# Shaping a minibinder against a bacterial DUF2442 protein

The target is a bacterial DUF2442 domain-containing protein, possibly represented here by a single domain. Its binding site combines loops bearing acidic and aromatic residues with helical surfaces, including a hydrophobic stretch near the C-terminus.

Target sequence: MVGVQQAKYAGQYKVWLKFNDGKEGVVDLADIPGRYPAAAPLVDESVFSAFYLDEWPTLAWSCGFDLSPELLYERLTGKPPVWLAQIAVAA

The starting minibinder, 87 residues long: PSIEELIEKIRDFLLEQKELTEKSLLVKMVIFRFISDLYEEDFNVVFSLVKKYSVDELISILKKHKEDFENFLKEQGLWELVLKLVQ

Nothing here is measured: every structure and every effect on binding is a model's prediction. Each trial mutates the parent, the best design so far. Mutated residues always belong to the binder.

## The central loops and the chain ends

Trial 1 changes Phe47 to Val in helix 3, where the ring rests against target Trp56, Thr58, Leu67, Ser68 and Pro69. In silico, affinity falls far below the parent's. No reliable binding pose emerges; valine is probably too small to span this patch.

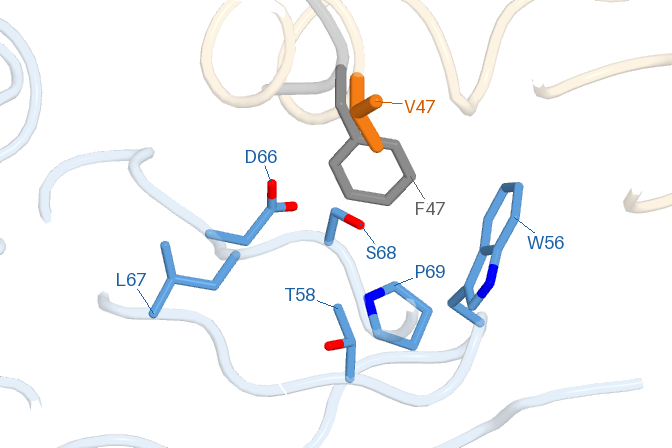
Phe47 to Val, with the old side chain gray, the new one orange, and target residues including Trp56 and Pro69 blue. The close-ups each come from a single predicted structure, whose polar contacts are dashed; the text follows the consensus of the predictions, so the two can differ.

Trial 2 changes Glu22 to Leu in helix 2, replacing a residue hydrogen-bonded to the backbone of target Met1. The prediction is a regression from the parent. The complex cannot be modelled with confidence, though leucine's inability to make that bond may matter.

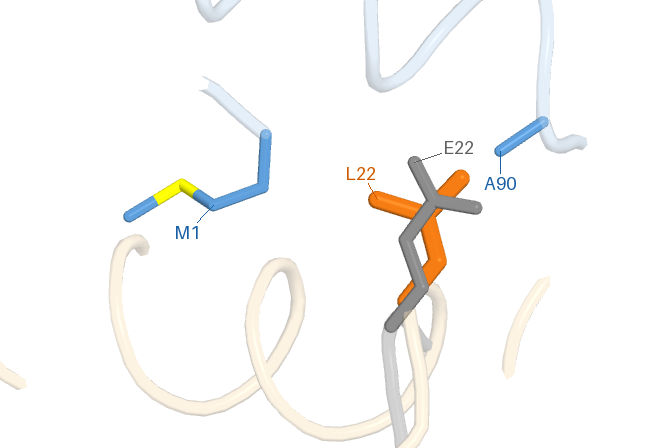
Glu22 to Leu, with target Met1 and Ala90.

Trial 3 changes Leu25 to Lys, where helix 2 meets target Met1 and Trp56. The computed consequence is a gain in complex formation, and this becomes the parent. Lysine keeps both contacts and hydrogen-bonds to the Trp56 backbone, suggesting that its carbon chain supplies packing while its amine adds an anchor.

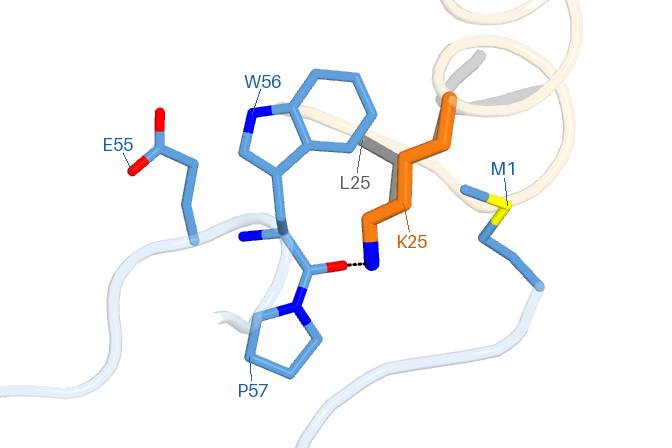
Leu25 to Lys, with target Met1 and Trp56.

Trial 4 changes Ser48 to Phe in helix 3, where serine bonds to the backbone of target Asp66. Upon mutation, the complex is predicted to form less readily. The ring reaches target Ala38, Gly64 and Phe65, but serine's bond disappears, as do those from binder Asn44 to the target backbone. Added packing apparently cannot replace this polar network.

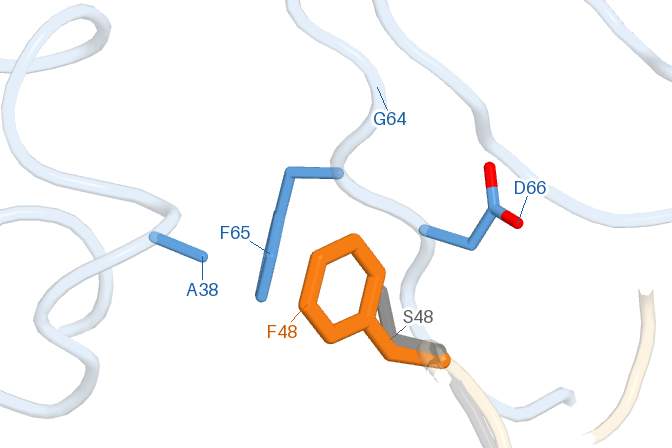
Ser48 to Phe, with target Ala38, Phe65 and Asp66.

Trial 5 changes Leu26 to Lys in helix 2, against target Met1, Gln86 and Ile87. Modelled affinity improves over the parent, and Lys26 is carried forward. It still touches Met1 and Ile87 and bonds to the backbone of target Val89, plausibly securing the target's tail.

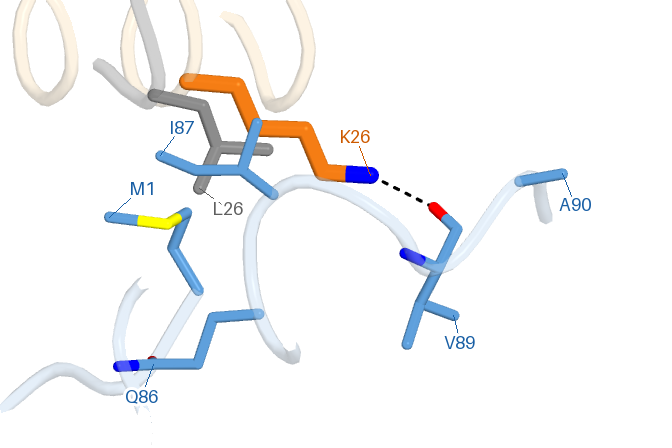
Leu26 to Lys, with target Met1, Ile87 and Val89.

## Target Trp56 and its acidic neighbours

Trial 6 changes Lys28 to Ala, at a helix 2 position that only grazes target Trp56. Predicted binding shows essentially no change, so the parent stays. Alanine sits against Trp56, with no evident benefit.

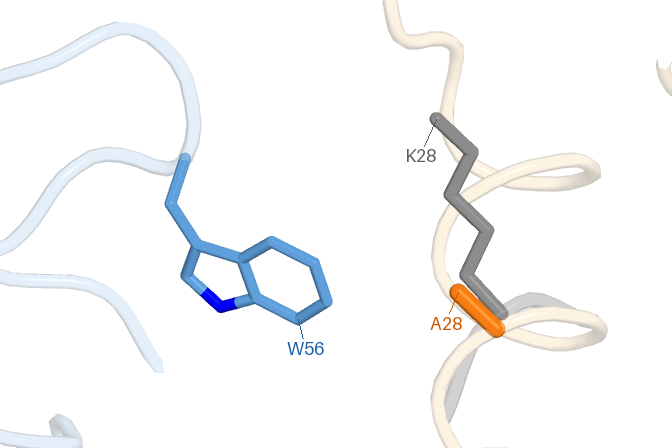
Lys28 to Ala, with target Trp56.

Trial 7 combines Lys25 to Ala with Lys51 to Met. Lys25 bonds to the target's Trp56 backbone, while Lys51 in helix 3 forms salt bridges with target Asp54, Glu55 and Asp66. The result is a loss in predicted binding. Both replacements touch Trp56, but the hydrogen bond and these bridges vanish; either loss could be responsible.

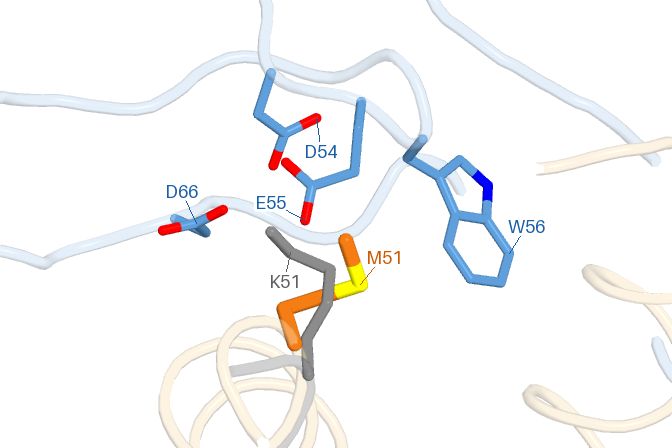
Lys51 to Met, with target Asp54, Glu55, Trp56 and Asp66.

Trial 8 changes Lys52 to Ser in helix 3. The lysine bonds to the backbone of target Gly64 and pairs with target Asp66. With serine, the modelled complex forms less readily. The new residue makes no lasting target contact, presumably lacking the necessary reach and charge.

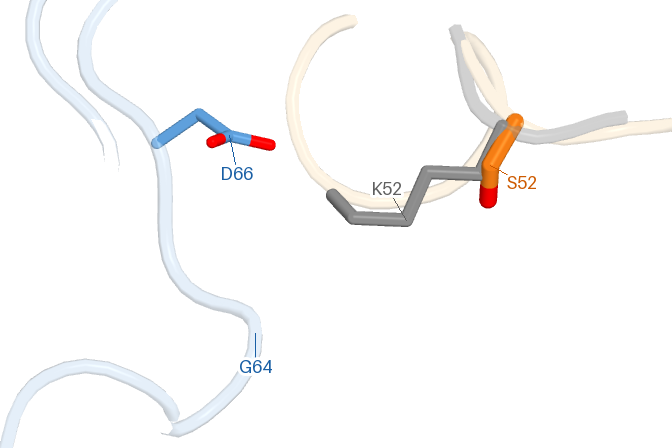
Lys52 to Ser, with target Gly64 and Asp66.

## The target's C-terminal stretch

Trial 9 pairs Lys26 to Leu with Tyr53 to Lys. Lys26 bonds to the backbone of target Val89, whereas Tyr53, in a loop, has no consistent target partner. Computed affinity declines relative to the parent. Lys53 likewise finds no partner, and Leu26 packs without the hydrogen bond. Trial 5 suggests that leucine accounts for at least part of the decline.

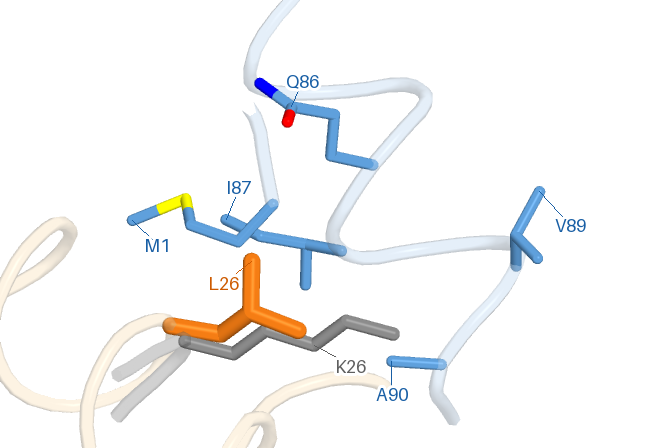
Lys26 to Leu, with target Met1, Ile87 and Val89.

Trial 10 combines Phe43 to Tyr in helix 3 with Leu78 to Ile in helix 6. Phe43 touches target Ser68, and Leu78 lies against target Trp83 and Leu84. The prediction is an improvement on the parent, and both mutations are kept.

Tyr43 retains its contact, while Ile78 moves to target Ile87. Binder Met29 gains target Trp83 and Gln86, and binder Lys26 now bonds to the backbone of target Ala88, although binder Glu22 and Asn44 lose bonds to the target backbone. A better fit along the tail is plausible, but neither mutation can be credited alone.

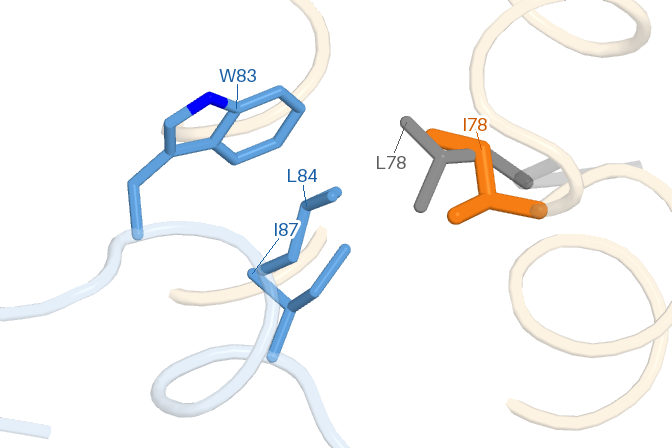
Leu78 to Ile, with target Trp83, Leu84 and Ile87.

## The face of binder helix 2 and its surroundings

Trial 11 changes Phe32 to Tyr, where helix 2 leans on target Trp56. This makes no appreciable difference to computed binding, and the parent is retained. Tyrosine keeps the same contact, its hydroxyl apparently adding little.

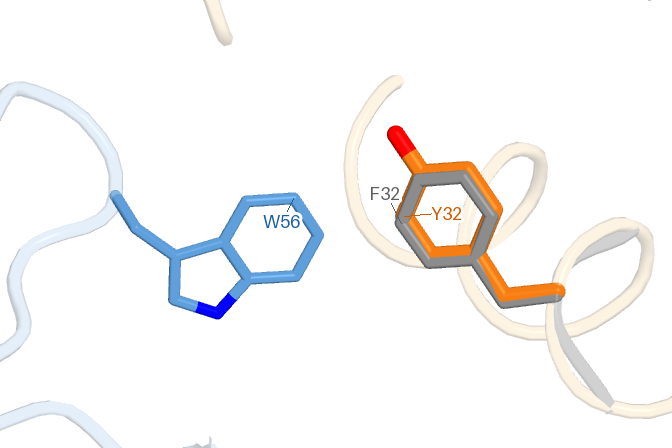
Phe32 to Tyr, with target Trp56.

Trial 12 changes Lys25 to Trp and Lys26 to Leu, replacing the residues bonded to the target backbone at Trp56 and Ala88. The complex is expected to form far less readily. Trp25 spreads across target Met1, Val2, Trp56 and Gln86, and Leu26 meets target Gln86 and Ile87. Both bonds are gone, and broader hydrophobic contact seems a poor substitute.

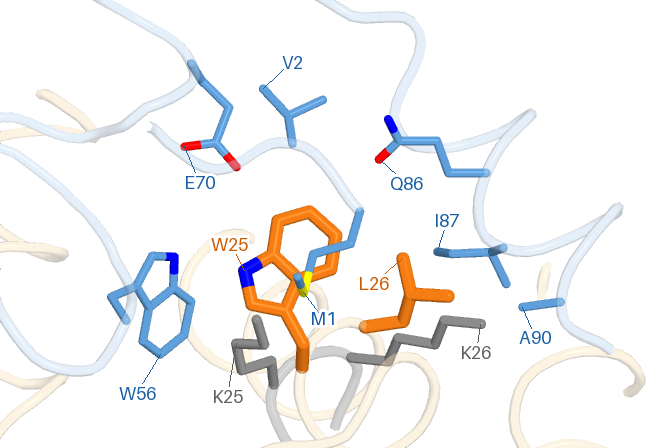
Lys25 to Trp and Lys26 to Leu, with target Met1, Trp56 and Ile87.

Trial 13 combines Asn44 to Ser in helix 3 with Leu81 to Phe in helix 6. Asn44 touches target Tyr36 and Leu71 and bonds to target Ser68; Leu81 covers target Ile87, Ala88 and Val89. In silico, affinity drops steeply. Ser44 keeps the bond but loses Tyr36, and Phe81 holds only Ile87. Poorer packing at either site could explain the drop.

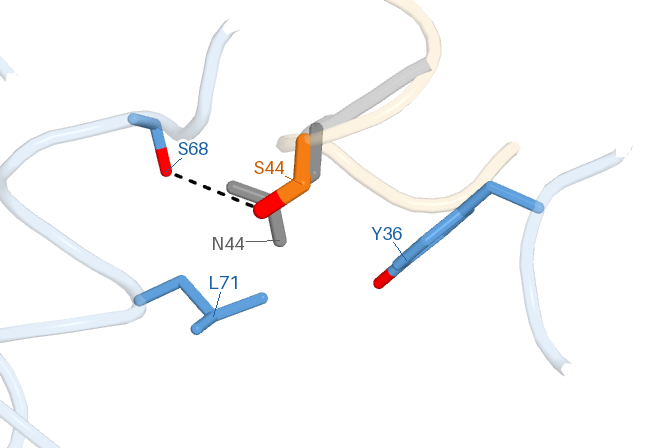
Asn44 to Ser, with target Tyr36, Ser68 and Leu71.

Trial 14 pairs Lys25 to Tyr with Met29 to Arg. Lys25 bonds to target Trp56, and Met29, a helical turn away, touches target Met1, Trp83, Gln86 and Ile87. Predicted binding shows a large regression. Tyr25 lacks the bond to Trp56, Arg29 forms a salt bridge with target Glu70, and the binder shifts position. The new bridge may come at the expense of the original fit.

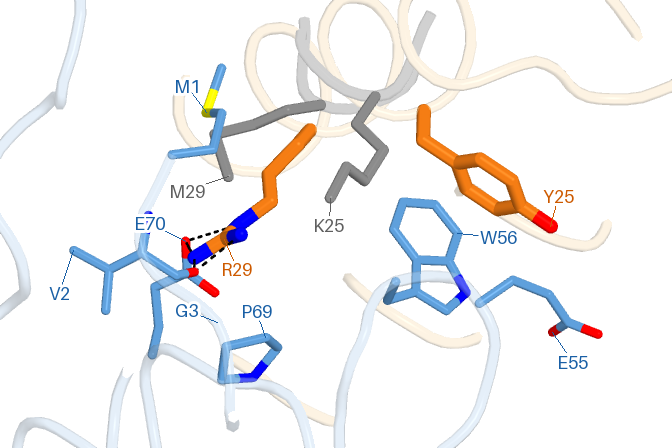
Met29 to Arg and Lys25 to Tyr, with target Val2, Trp56 and Glu70.

Trial 15 combines Arg33 to Glu in helix 2 with Asp42 to Arg in a loop. Arg33 rests on target Trp83, while Asp42 just brushes target Tyr36. The computed consequence is a large loss in binding. With no dependable model of the complex, contacts cannot show which charge reversal matters.

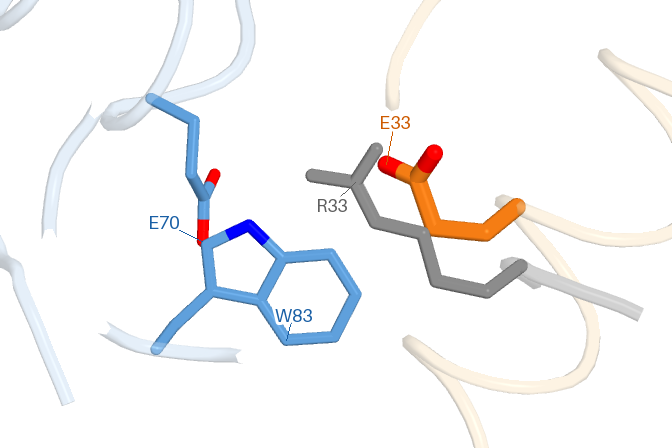
Arg33 to Glu, with target Glu70 and Trp83.

Trial 16 changes Lys26 to Leu alone. The lysine touches target Met1 and Ile87 and bonds to the backbone of target Ala88. Upon mutation, the modelled complex forms less readily. Leucine adds contacts with target Gln86 and Ala90 but loses the bond, again suggesting that a polar tip helps here.

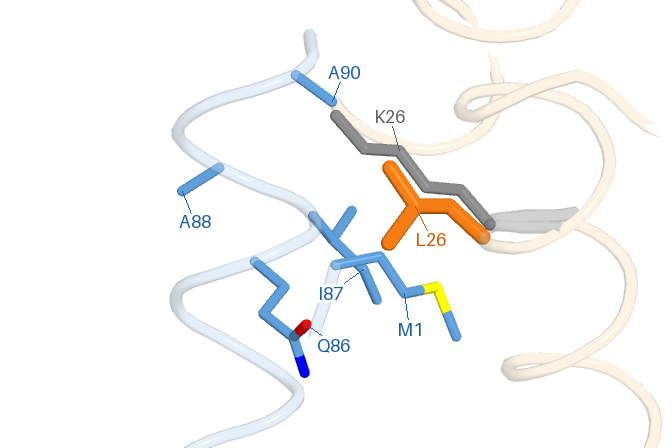
Lys26 to Leu, with target Ile87, Ala88 and Ala90.

Trial 17 changes Lys25 to Tyr alone, at the link to the target's Trp56 backbone. Predicted affinity declines sharply. Tyrosine bonds instead to target Glu70 and the backbone of target Val2, while binder Lys26 loses its bond to target Ala88. The bulky ring seems to disturb neighbouring contacts, and could account for trial 14 without any harm from Arg29.

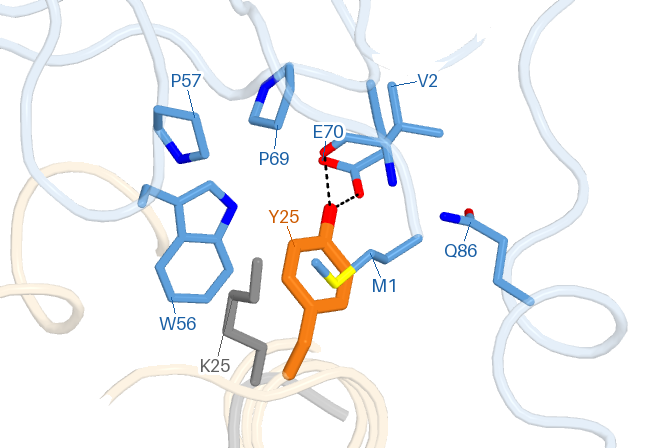
Lys25 to Tyr, with target Val2, Trp56 and Glu70.

Trial 18 pairs Leu20 to Pro with Arg33 to Tyr. Leu20, in a loop, touches target Glu55 and Trp56, and Arg33 touches target Trp83. The prediction is a large regression from the parent. Tyr33 keeps its partner, while Pro20 loses Trp56. Proline may also constrain the loop, but the two mutations' effects cannot be separated.

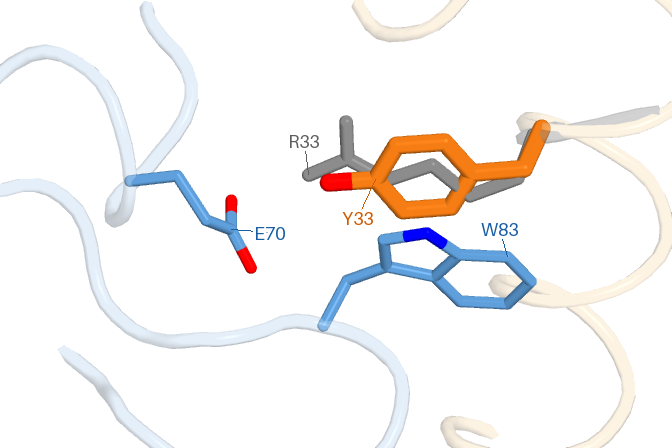
Arg33 to Tyr, with target Glu70 and Trp83.

## The whole interface

The best design is that of trial 10, carrying Lys25, Lys26, Tyr43 and Ile78. Its interface is modelled with confidence, and its predicted binding is far better than the starting design's.

Final sequence: PSIEELIEKIRDFLLEQKELTEKSKKVKMVIFRFISDLYEEDYNVVFSLVKKYSVDELISILKKHKEDFENFLKEQGIWELVLKLVQ

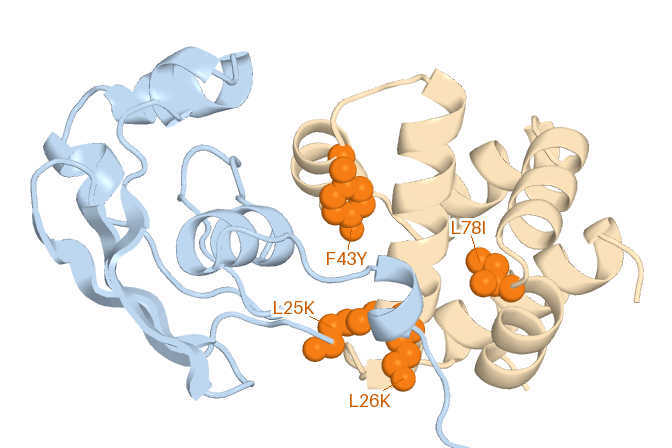
The final complex, with the target pale blue, the binder pale orange and side chains that differ from the start as orange spheres.

The predictions favor lysines at binder positions 25 and 26, where slender side chains can both pack and donate hydrogen bonds to the target backbone. On helix 3, they favor the Phe47 ring against the patch around target Trp56, a small polar Ser48, and a long, positive Lys52 facing target Asp66. Binder Glu22 is preferred to leucine. Support for binder Leu20, Arg33, Asn44, Lys51 and Leu81 comes only from paired mutations, as does that for Tyr43 with Ile78.

Binder positions 28 and 32 tolerate alanine and tyrosine, respectively. The predictions argue against aromatic bulk at 25 or 48, leucine at 26, shrinking Phe47, and removing positive charge opposite the target's acidic loops.